Biochemist: The target is elongation factor Tu: MDDATVRVHARIHLLTTEDGGRSTPLAGGSSYRPNHNFFDADNREMAIGFVELPDHPIPPGETFDAEIIFLNLSDLGLEASPGLVWRIQEGPKLVGSGEMLAILS

The starting antibody Fv, numbered sequentially along each chain, is: VH: QVQLQQSGPRLVRPSQTLSLTCAISGDSVSSKHVAWSWIRQSPSRGLEWLGRTFFKARWLNDYAVSVKSRITVNPDTSRNQFTLQLNSVTPEDTALYYCARTLYSEHAFDIWGQGTLVTVSS VL: QSALTQPASVSGSPGQSITISCTGTSSDLRFGNSVSWYQQHPDKAPKVLLYEVSKRPSGVSSRFSGSKSGNTASLTISGLQAEDQADYHCSSRATVDSFVFGGGTKLTVL

Co-folded model of the target and the binder:
Amino acid sequence: MDDATVRVHARIHLLTTEDGGRSTPLAGGSSYRPNHNFFDADNREMAIGFVELPDHPIPPGETFDAEIIFLNLSDLGLEASPGLVWRIQEGPKLVGSGEMLAILS
Amino acid sequence: QVQLQQSGPRLVRPSQTLSLTCAISGDSVSSKHVAWSWIRQSPSRGLEWLGRTFFKARWLNDYAVSVKSRITVNPDTSRNQFTLQLNSVTPEDTALYYCARTLYSEHAFDIWGQGTLVTVSS
Amino acid sequence: QSALTQPASVSGSPGQSITISCTGTSSDLRFGNSVSWYQQHPDKAPKVLLYEVSKRPSGVSSRFSGSKSGNTASLTISGLQAEDQADYHCSSRATVDSFVFGGGTKLTVL
């Protein structure tokens, strides 16, 4: 398909609540689709990516590994690569960051 | 081999703009896996990252909060270089200024310019 | 404060091992895997010794090793030699769009 779907292994860090992140844990055990912002803070062109959460709650301030399926990186002019970092947002609110560790497919 | 060669004036008067240039050989300023930074060093503050320019689908900049209101870092693809402009300088801006390359996958400054000592004095 | 804390100075004798610490405060990326170390001799630009906590670039001696535990990274220099006398700086990505350095450590080889 020409939609350039890519699966990556990522490390995700959630901001603490004190640093402006979430007030509640991520529930776990499901797919999480925040806004993935690969550009500057004012950017509104988000990557579409489904984060496969582990089977337990993840509190603010935690760092965890997850696989992410991105659908539209090529449409944004991006190529997935190890070391690429980005903002993770819920709406305009910054809640964490990601780093690509490996490209799986 | 990649080399960074700096140029610019060594003396700048207070309230003026500090301007430095970093010429790149052996790599391209628009290379997609690297970023181009300015870092300065002073006895009172040690090494201090100031900002960077890089190409990730588009030209982007990141600046340290301490200088964000006064700094501009620009690429020049035609001359394969990047520049620092720091406005409204004071004696606190006296420092040894370095340009440096960051490899994204390493999150480290792997190639440094030779350094330019800039004195801000009347 | 997002600055990294290093001891101002350390010393050791030739052949010994020394360790330099680099401690971050609570901040966005909590050091992550982005810790790097730089050696700087007098009147020279810094030179990268380690990146991603413990990885050595080509041409850097295996006498230099790194580790991290919690918010503290460590540089260890084994088999200390006279030419190791220099300043050592740690650095880390503080956020997705910023970097910080430690205050630097002067190593004296006695």

Structural biologist: All structures and effects discussed here are computed predictions, unverified by experiment.

Biochemist: Take heavy-chain p.Thr102Ser with light-chain p.Asp28Gln and p.Leu29Ile, where no original residue steadily touches the target. Positive, negative or null for affinity?

Structural biologist: Negative, most likely. No reliable complex emerges, and direct contacts don't explain why.

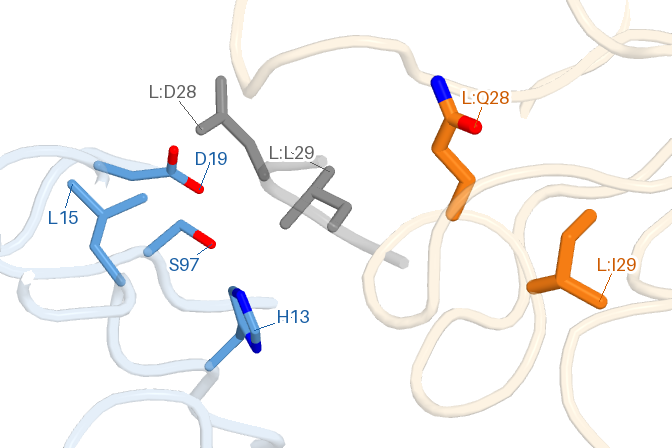
Light-chain p.Asp28Gln and p.Leu29Ile overlaid on the earlier pose near target His13 and Asp19, with old side chains gray, new ones orange and target residues blue. Here and below, any dashes link polar atoms that lie close in one sampled model; the text follows the consensus of the predictions, so the two can differ.

Biochemist: Light-chain Ser27 grazes target Asp19, and light-chain Asp97 salt-bridges target Arg87. Do p.Ser27Tyr and p.Asp97Ile make a weaker or stronger partner?

Structural biologist: Much weaker, by prediction, with no dependable pose. Isoleucine cannot pair with arginine's charge, which may contribute.

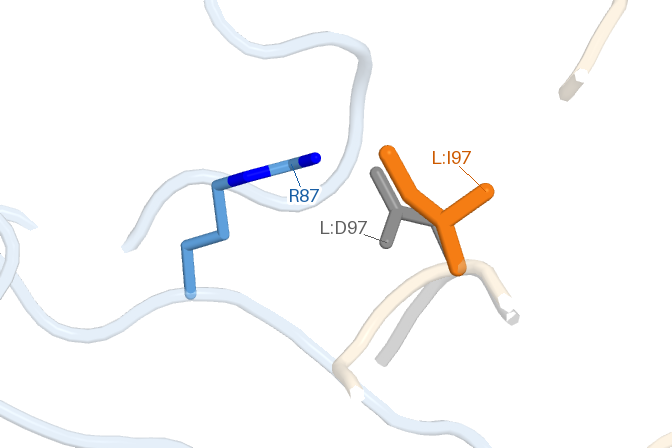
Light-chain p.Asp97Ile overlaid on the earlier pose beside target Arg87.

Biochemist: Heavy-chain Lys56 hydrogen-bonds to the target's Phe38 backbone and rests against its Leu78 and Leu84. Would heavy-chain p.Lys56Arg, with light-chain p.Asp28Gln, bind less well?

Structural biologist: No, it is predicted to bind better, and becomes the working design. Arginine bonds to the backbones of target Phe38 and Val85 while touching Phe38 and Leu78. Its extra hydrogen-bond donors may help, though light-chain Gln28, still without steady contact, could contribute.

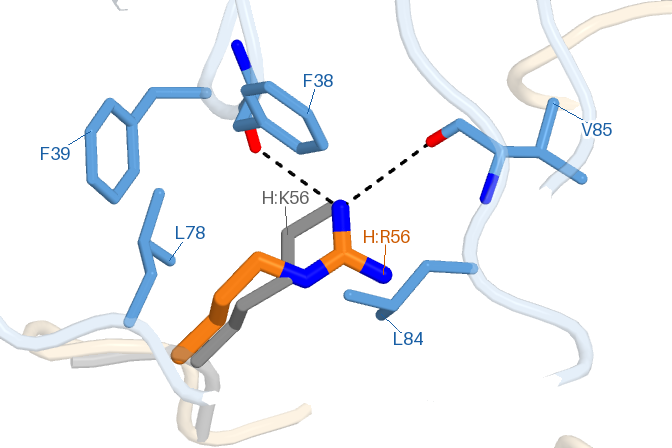
Heavy-chain p.Lys56Arg near target Phe38, Leu78 and Val85.

Biochemist: What happens if we replace that arginine through heavy-chain p.Arg56Leu and add light-chain p.Asn33Ser, where asparagine brushes target Arg11, Glu99 and Leu101?

Structural biologist: Predicted binding improves, and both are kept. The leucine lies against target Leu78 and Leu84, while the serine grazes target Glu99. Hydrophobic packing may repay the lost hydrogen bonds, but either substitution could be responsible.

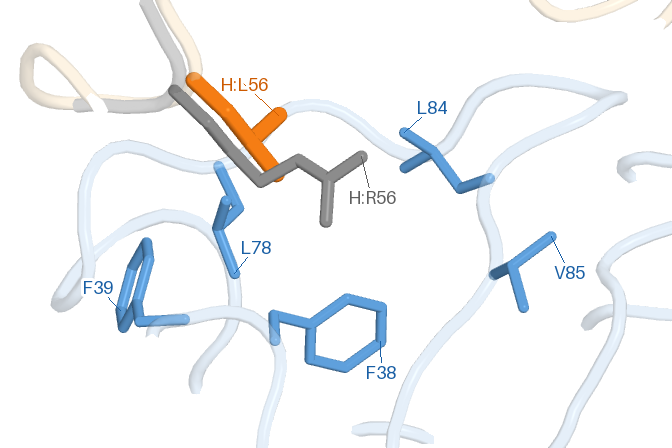
Heavy-chain p.Arg56Leu near target Leu78 and Leu84.

Biochemist: Does undoing that leucine with heavy-chain p.Leu56Arg, plus p.Ser31Ala at a heavy-chain position without steady contact, leave binding unchanged?

Structural biologist: No, modelled binding goes down. The alanine finds no steady partner. Arginine regains the bond to target Phe38 but not Val85, and loses packing against target Leu84, perhaps a poor exchange.

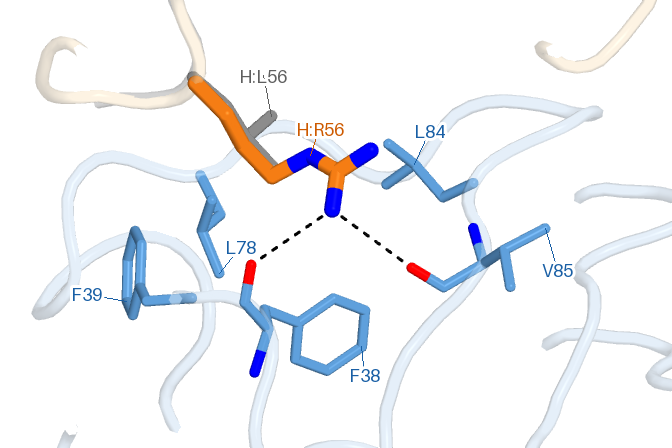
Heavy-chain p.Leu56Arg near target Phe38, Leu78 and Leu84.

Biochemist: Heavy-chain Lys32 salt-bridges target Glu79, and heavy-chain Leu60 leans on target Phe39. How do you rate p.Lys32Arg with p.Leu60Asp?

Structural biologist: Strongly negative, the predictions suggest. Those contacts give way to hydrogen bonds with the backbones of target Gly77 and Asp40, and heavy-chain Tyr104 leaves target Leu84. Repulsion between the new aspartate and target Asp40 probably adds to the cost.

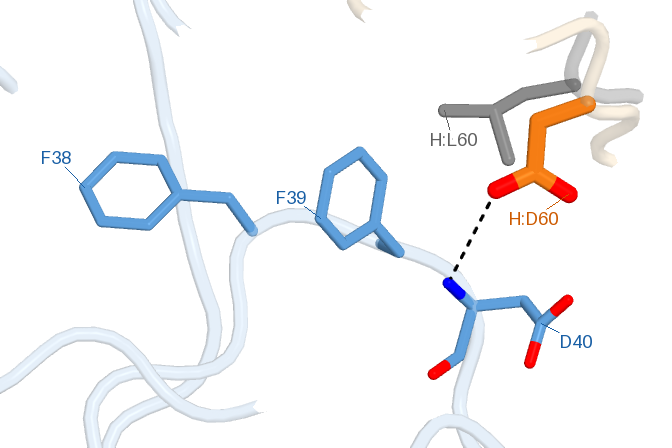
Heavy-chain p.Leu60Asp near target Phe39 and Asp40.

Biochemist: Heavy-chain Leu56 meets the two target leucines, and heavy-chain Arg58 lies against target Phe39. Is the p.Leu56Lys, p.Arg58Met design weaker or stronger?

Structural biologist: Far weaker, as computed, with no trustworthy pose. Burying lysine's charge among leucines may be costly, though the starting design accommodates it, so losing the arginine may matter too.

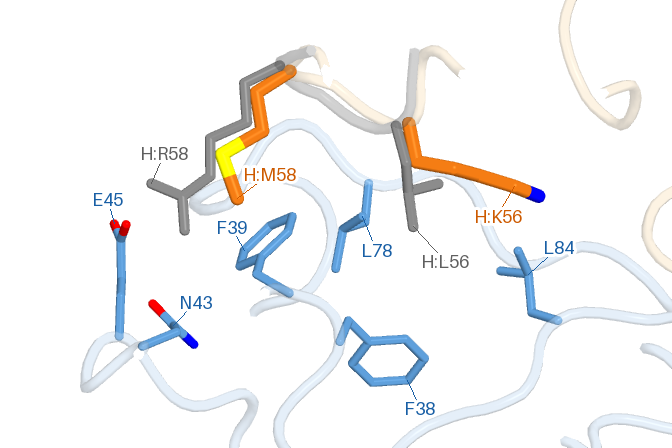
Heavy-chain p.Leu56Lys and p.Arg58Met overlaid on the earlier pose near target Phe39, Glu45 and Leu78.

Biochemist: Heavy-chain Ala57 sits against target Phe39 and Gly77, and heavy-chain Asn61 skims target Asp40. Would p.Ala57Met with p.Asn61Asp bind less well than the working design?

Structural biologist: Yes, far less well, by prediction. The pose is uncertain, but methionine may crowd a tight spot, and aspartate may repel target Asp40.

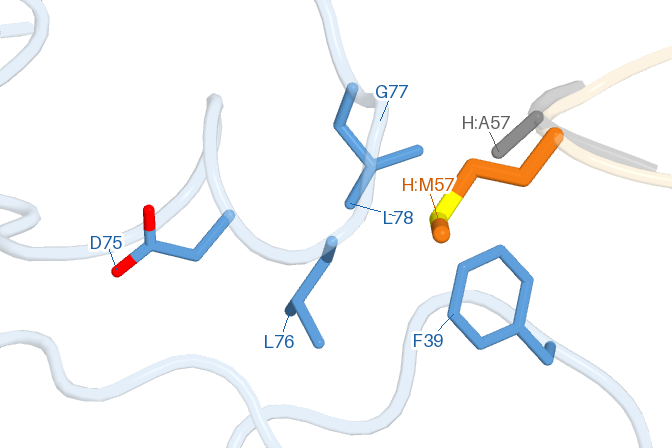
Heavy-chain p.Ala57Met overlaid on the earlier pose near target Phe39 and Gly77.

Biochemist: What happens with heavy-chain p.Arg58Asn and light-chain p.Ser33Tyr, replacing the arginine on target Phe39 and the serine grazing target Glu99?

Structural biologist: Predicted binding gets much weaker, without a convincing pose. Asparagine may be too short to cover the aromatic ring, or tyrosine too bulky for its site.

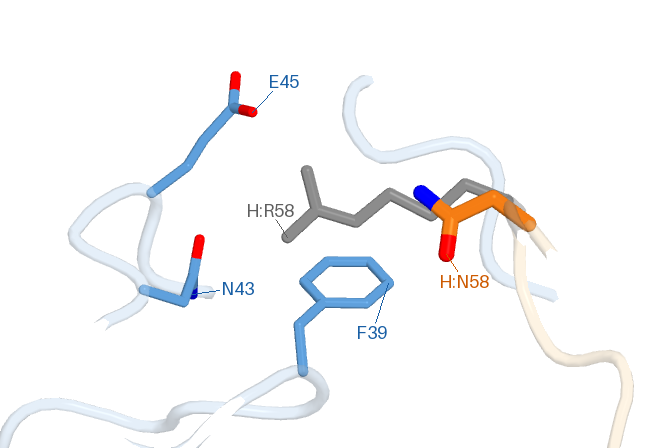
Heavy-chain p.Arg58Asn near target Phe39 and Glu45.

Biochemist: Light-chain Arg30 touches target His13 and salt-bridges target Asp19. Suppose light-chain p.Arg30Ile joins light-chain p.Asp97Glu, at the bridge to target Arg87, and heavy-chain p.Leu60Asn, against target Phe39. Is binding unchanged?

Structural biologist: No, computed binding drops sharply. Glutamate keeps its bridge, but isoleucine retains only target His13, asparagine merely brushes target Phe39 and Asp40, and light-chain Phe31 leaves target His13. Lost packing and charge pairing plausibly combine.

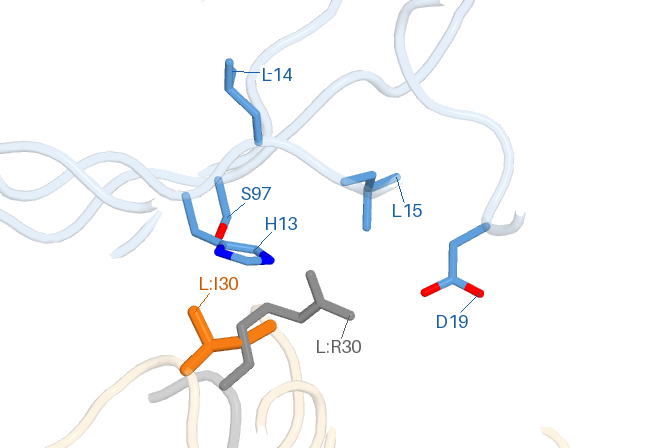
Light-chain p.Arg30Ile near target His13 and Asp19.

Biochemist: Rate heavy-chain p.His33Phe, p.Phe54His and p.Leu56Arg. The original histidine hydrogen-bonds to target Ser81, the phenylalanine lacks steady contact, and the leucine touches target Leu78 and Leu84.

Structural biologist: Positive, in the prediction, and all three enter the working design. Heavy-chain Phe33 lies against target Glu79 and Ser81, while heavy-chain His54 makes no steady contact. The arginine now bonds to the target's Phe38 backbone while keeping both leucine contacts. That may explain why it suits this combination, though no substitution is isolated.

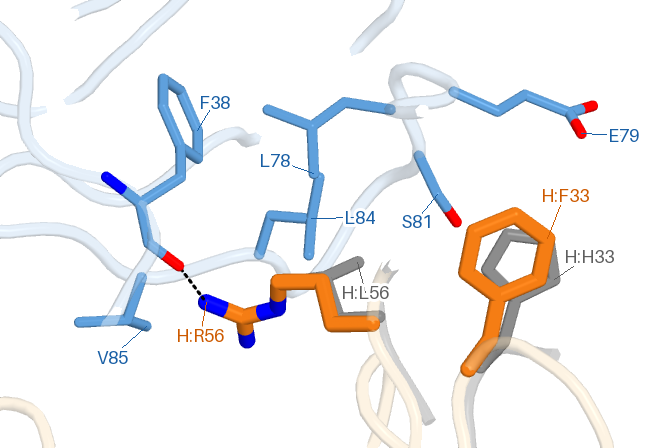
Heavy-chain p.Leu56Arg and p.His33Phe near target Phe38, Glu79, Ser81 and Leu84.

Biochemist: Light-chain Val96 nestles against target Val85, Trp86, Arg87 and Ser97. Is light-chain p.Val96Trp, with heavy-chain p.Ala57Leu beside target Phe39 and Gly77, a weaker or stronger partner?

Structural biologist: Much weaker, as modelled, and no reliable pose emerges. Both substitutions add bulk where space is probably limited.

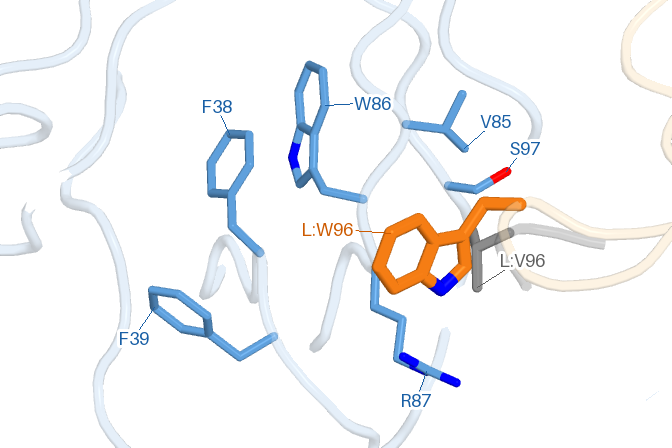
Light-chain p.Val96Trp overlaid on the earlier pose near target Val85, Trp86 and Arg87.

Biochemist: Light-chain Arg30 now also bonds to target His13 through its own backbone. Would light-chain p.Arg30Val bind less well alongside heavy-chain p.Phe33Lys, which removes the ring from target Glu79 and Ser81?

Structural biologist: Yes, predicted binding is far poorer. Valine keeps only packing against target His13, and the lysine has no steady contact. Heavy-chain Lys32 also loses its bridge to target Glu79. Such losses presumably outweigh a new contact between heavy-chain His107 and target Glu99.

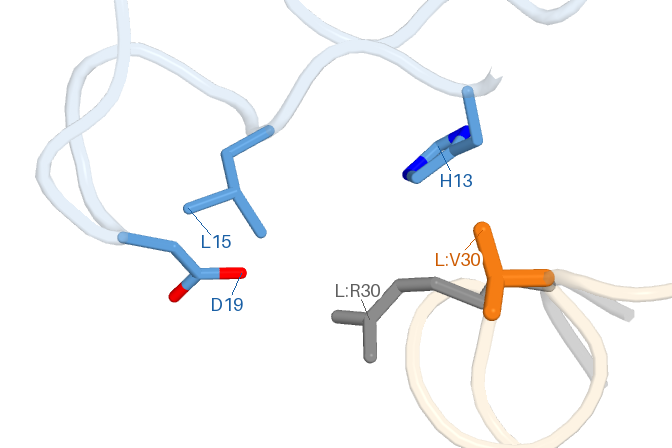
Light-chain p.Arg30Val near target His13 and Asp19.

Biochemist: At those same positions, what happens with heavy-chain p.Phe33His and light-chain p.Arg30Gly?

Structural biologist: Binding is expected to weaken greatly. Histidine keeps target Ser81 but not Glu79, glycine only skims target His13 and Thr63, and light-chain Phe31 leaves target Val85. The missing bridge to target Asp19 is again a suspect.

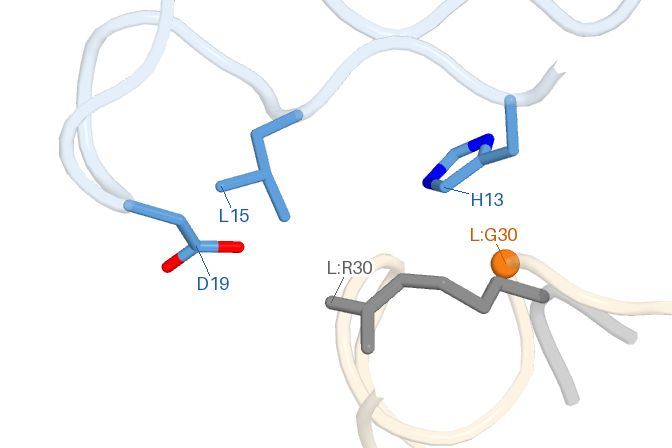
Light-chain p.Arg30Gly near target His13 and Asp19.

Biochemist: Heavy-chain Ser105 grazes target Pro82 and Gly83. Does p.Ser105Val, with heavy-chain p.Phe33Tyr and p.Ala57Leu at the packing sites we've discussed, leave binding unchanged?

Structural biologist: No, modelled binding falls steeply. Valine still only grazes, tyrosine hydrogen-bonds to target Glu79, and leucine keeps target Gly77 but loses Phe39. The light chain loses contacts with target His13 and Asp19, suggesting that added bulk shifts the fit.

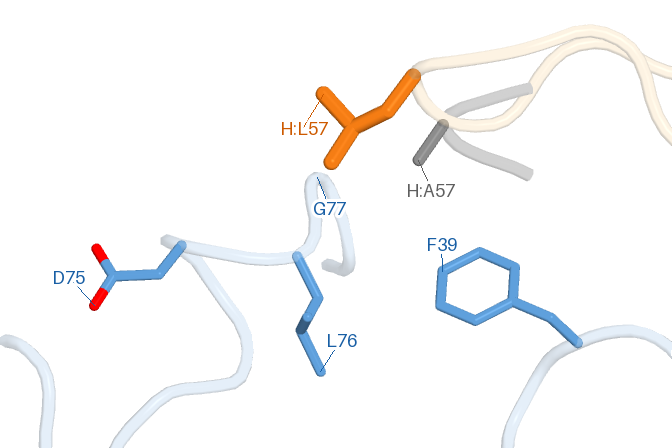
Heavy-chain p.Ala57Leu near target Phe39 and Gly77.

Biochemist: Light-chain Phe31 spans target His13, Val85 and Ser97. Rate light-chain p.Phe31Met with heavy-chain p.Leu60Ile, against target Phe39.

Structural biologist: Negative, by prediction. Isoleucine preserves its contact, but methionine reaches only target His13, and the bridge to target Asp19 disappears. A broad ring probably covers this patch better than a flexible chain.

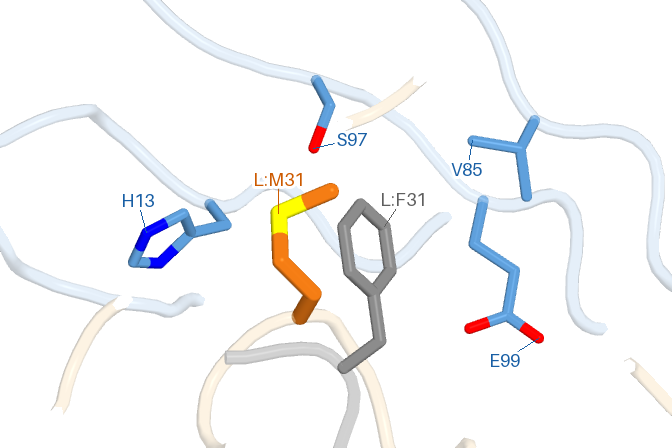
Light-chain p.Phe31Met near target His13, Val85 and Ser97.

Biochemist: Heavy-chain Arg58 currently touches target Phe39 and salt-bridges target Glu45. Is heavy-chain p.Arg58His weaker or stronger with light-chain p.Val96Ile, in the niche by target Trp86?

Structural biologist: Far weaker, it appears from the predictions. Histidine keeps target Phe39 without the bridge, isoleucine loses target Trp86, and light-chain Arg30 loses its hydrogen bond and salt bridge. Histidine likely lacks the reach and charge, while isoleucine may fit awkwardly.

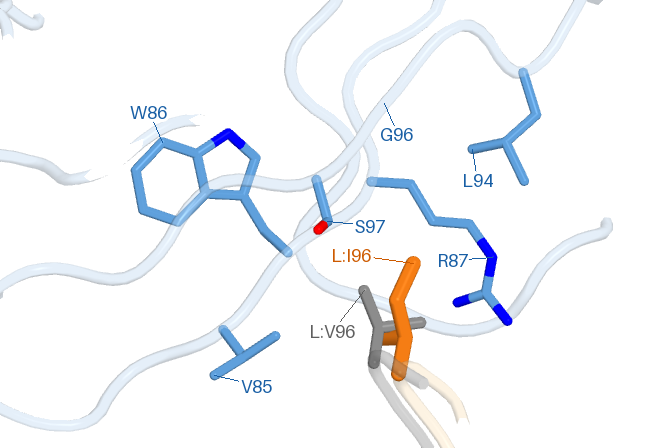
Light-chain p.Val96Ile near target Val85, Trp86 and Arg87.

Biochemist: Which design is best overall?

Structural biologist: The one carrying heavy-chain p.His33Phe, p.Phe54His and p.Lys56Arg with light-chain p.Asp28Gln and p.Asn33Ser, predicted to bind far better than the start: VH: QVQLQQSGPRLVRPSQTLSLTCAISGDSVSSKFVAWSWIRQSPSRGLEWLGRTHFRARWLNDYAVSVKSRITVNPDTSRNQFTLQLNSVTPEDTALYYCARTLYSEHAFDIWGQGTLVTVSS VL: QSALTQPASVSGSPGQSITISCTGTSSQLRFGSSVSWYQQHPDKAPKVLLYEVSKRPSGVSSRFSGSKSGNTASLTISGLQAEDQADYHCSSRATVDSFVFGGGTKLTVL

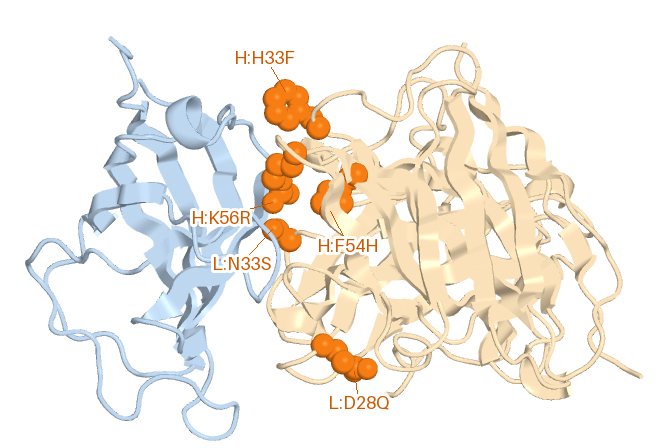
The final complex, with the target pale blue, the binder pale orange and substituted side chains as orange spheres.

Biochemist: What does this target want from a binder?

Structural biologist: With the caveat that substitutions always come in groups, the predictions favor snug packing supported by complementary charges. Target Phe39 is covered by heavy-chain Ala57, Arg58 and Leu60: one small, one long and one hydrophobic side chain. Heavy-chain position 56 takes leucine or arginine, depending on context, against target Leu78 and Leu84. Phenylalanine suits heavy-chain 33 and light-chain 31, and compact valine suits light-chain 96.

They also favor keeping the salt bridges: heavy-chain Lys32 and Arg58 with target Glu79 and Glu45, and light-chain Arg30 and Asp97 with target Asp19 and Arg87. They disfavor removing those charges, enlarging heavy-chain 57 or light-chain 96, and putting polar or acidic side chains at heavy-chain 60, next to target Phe39 and Asp40.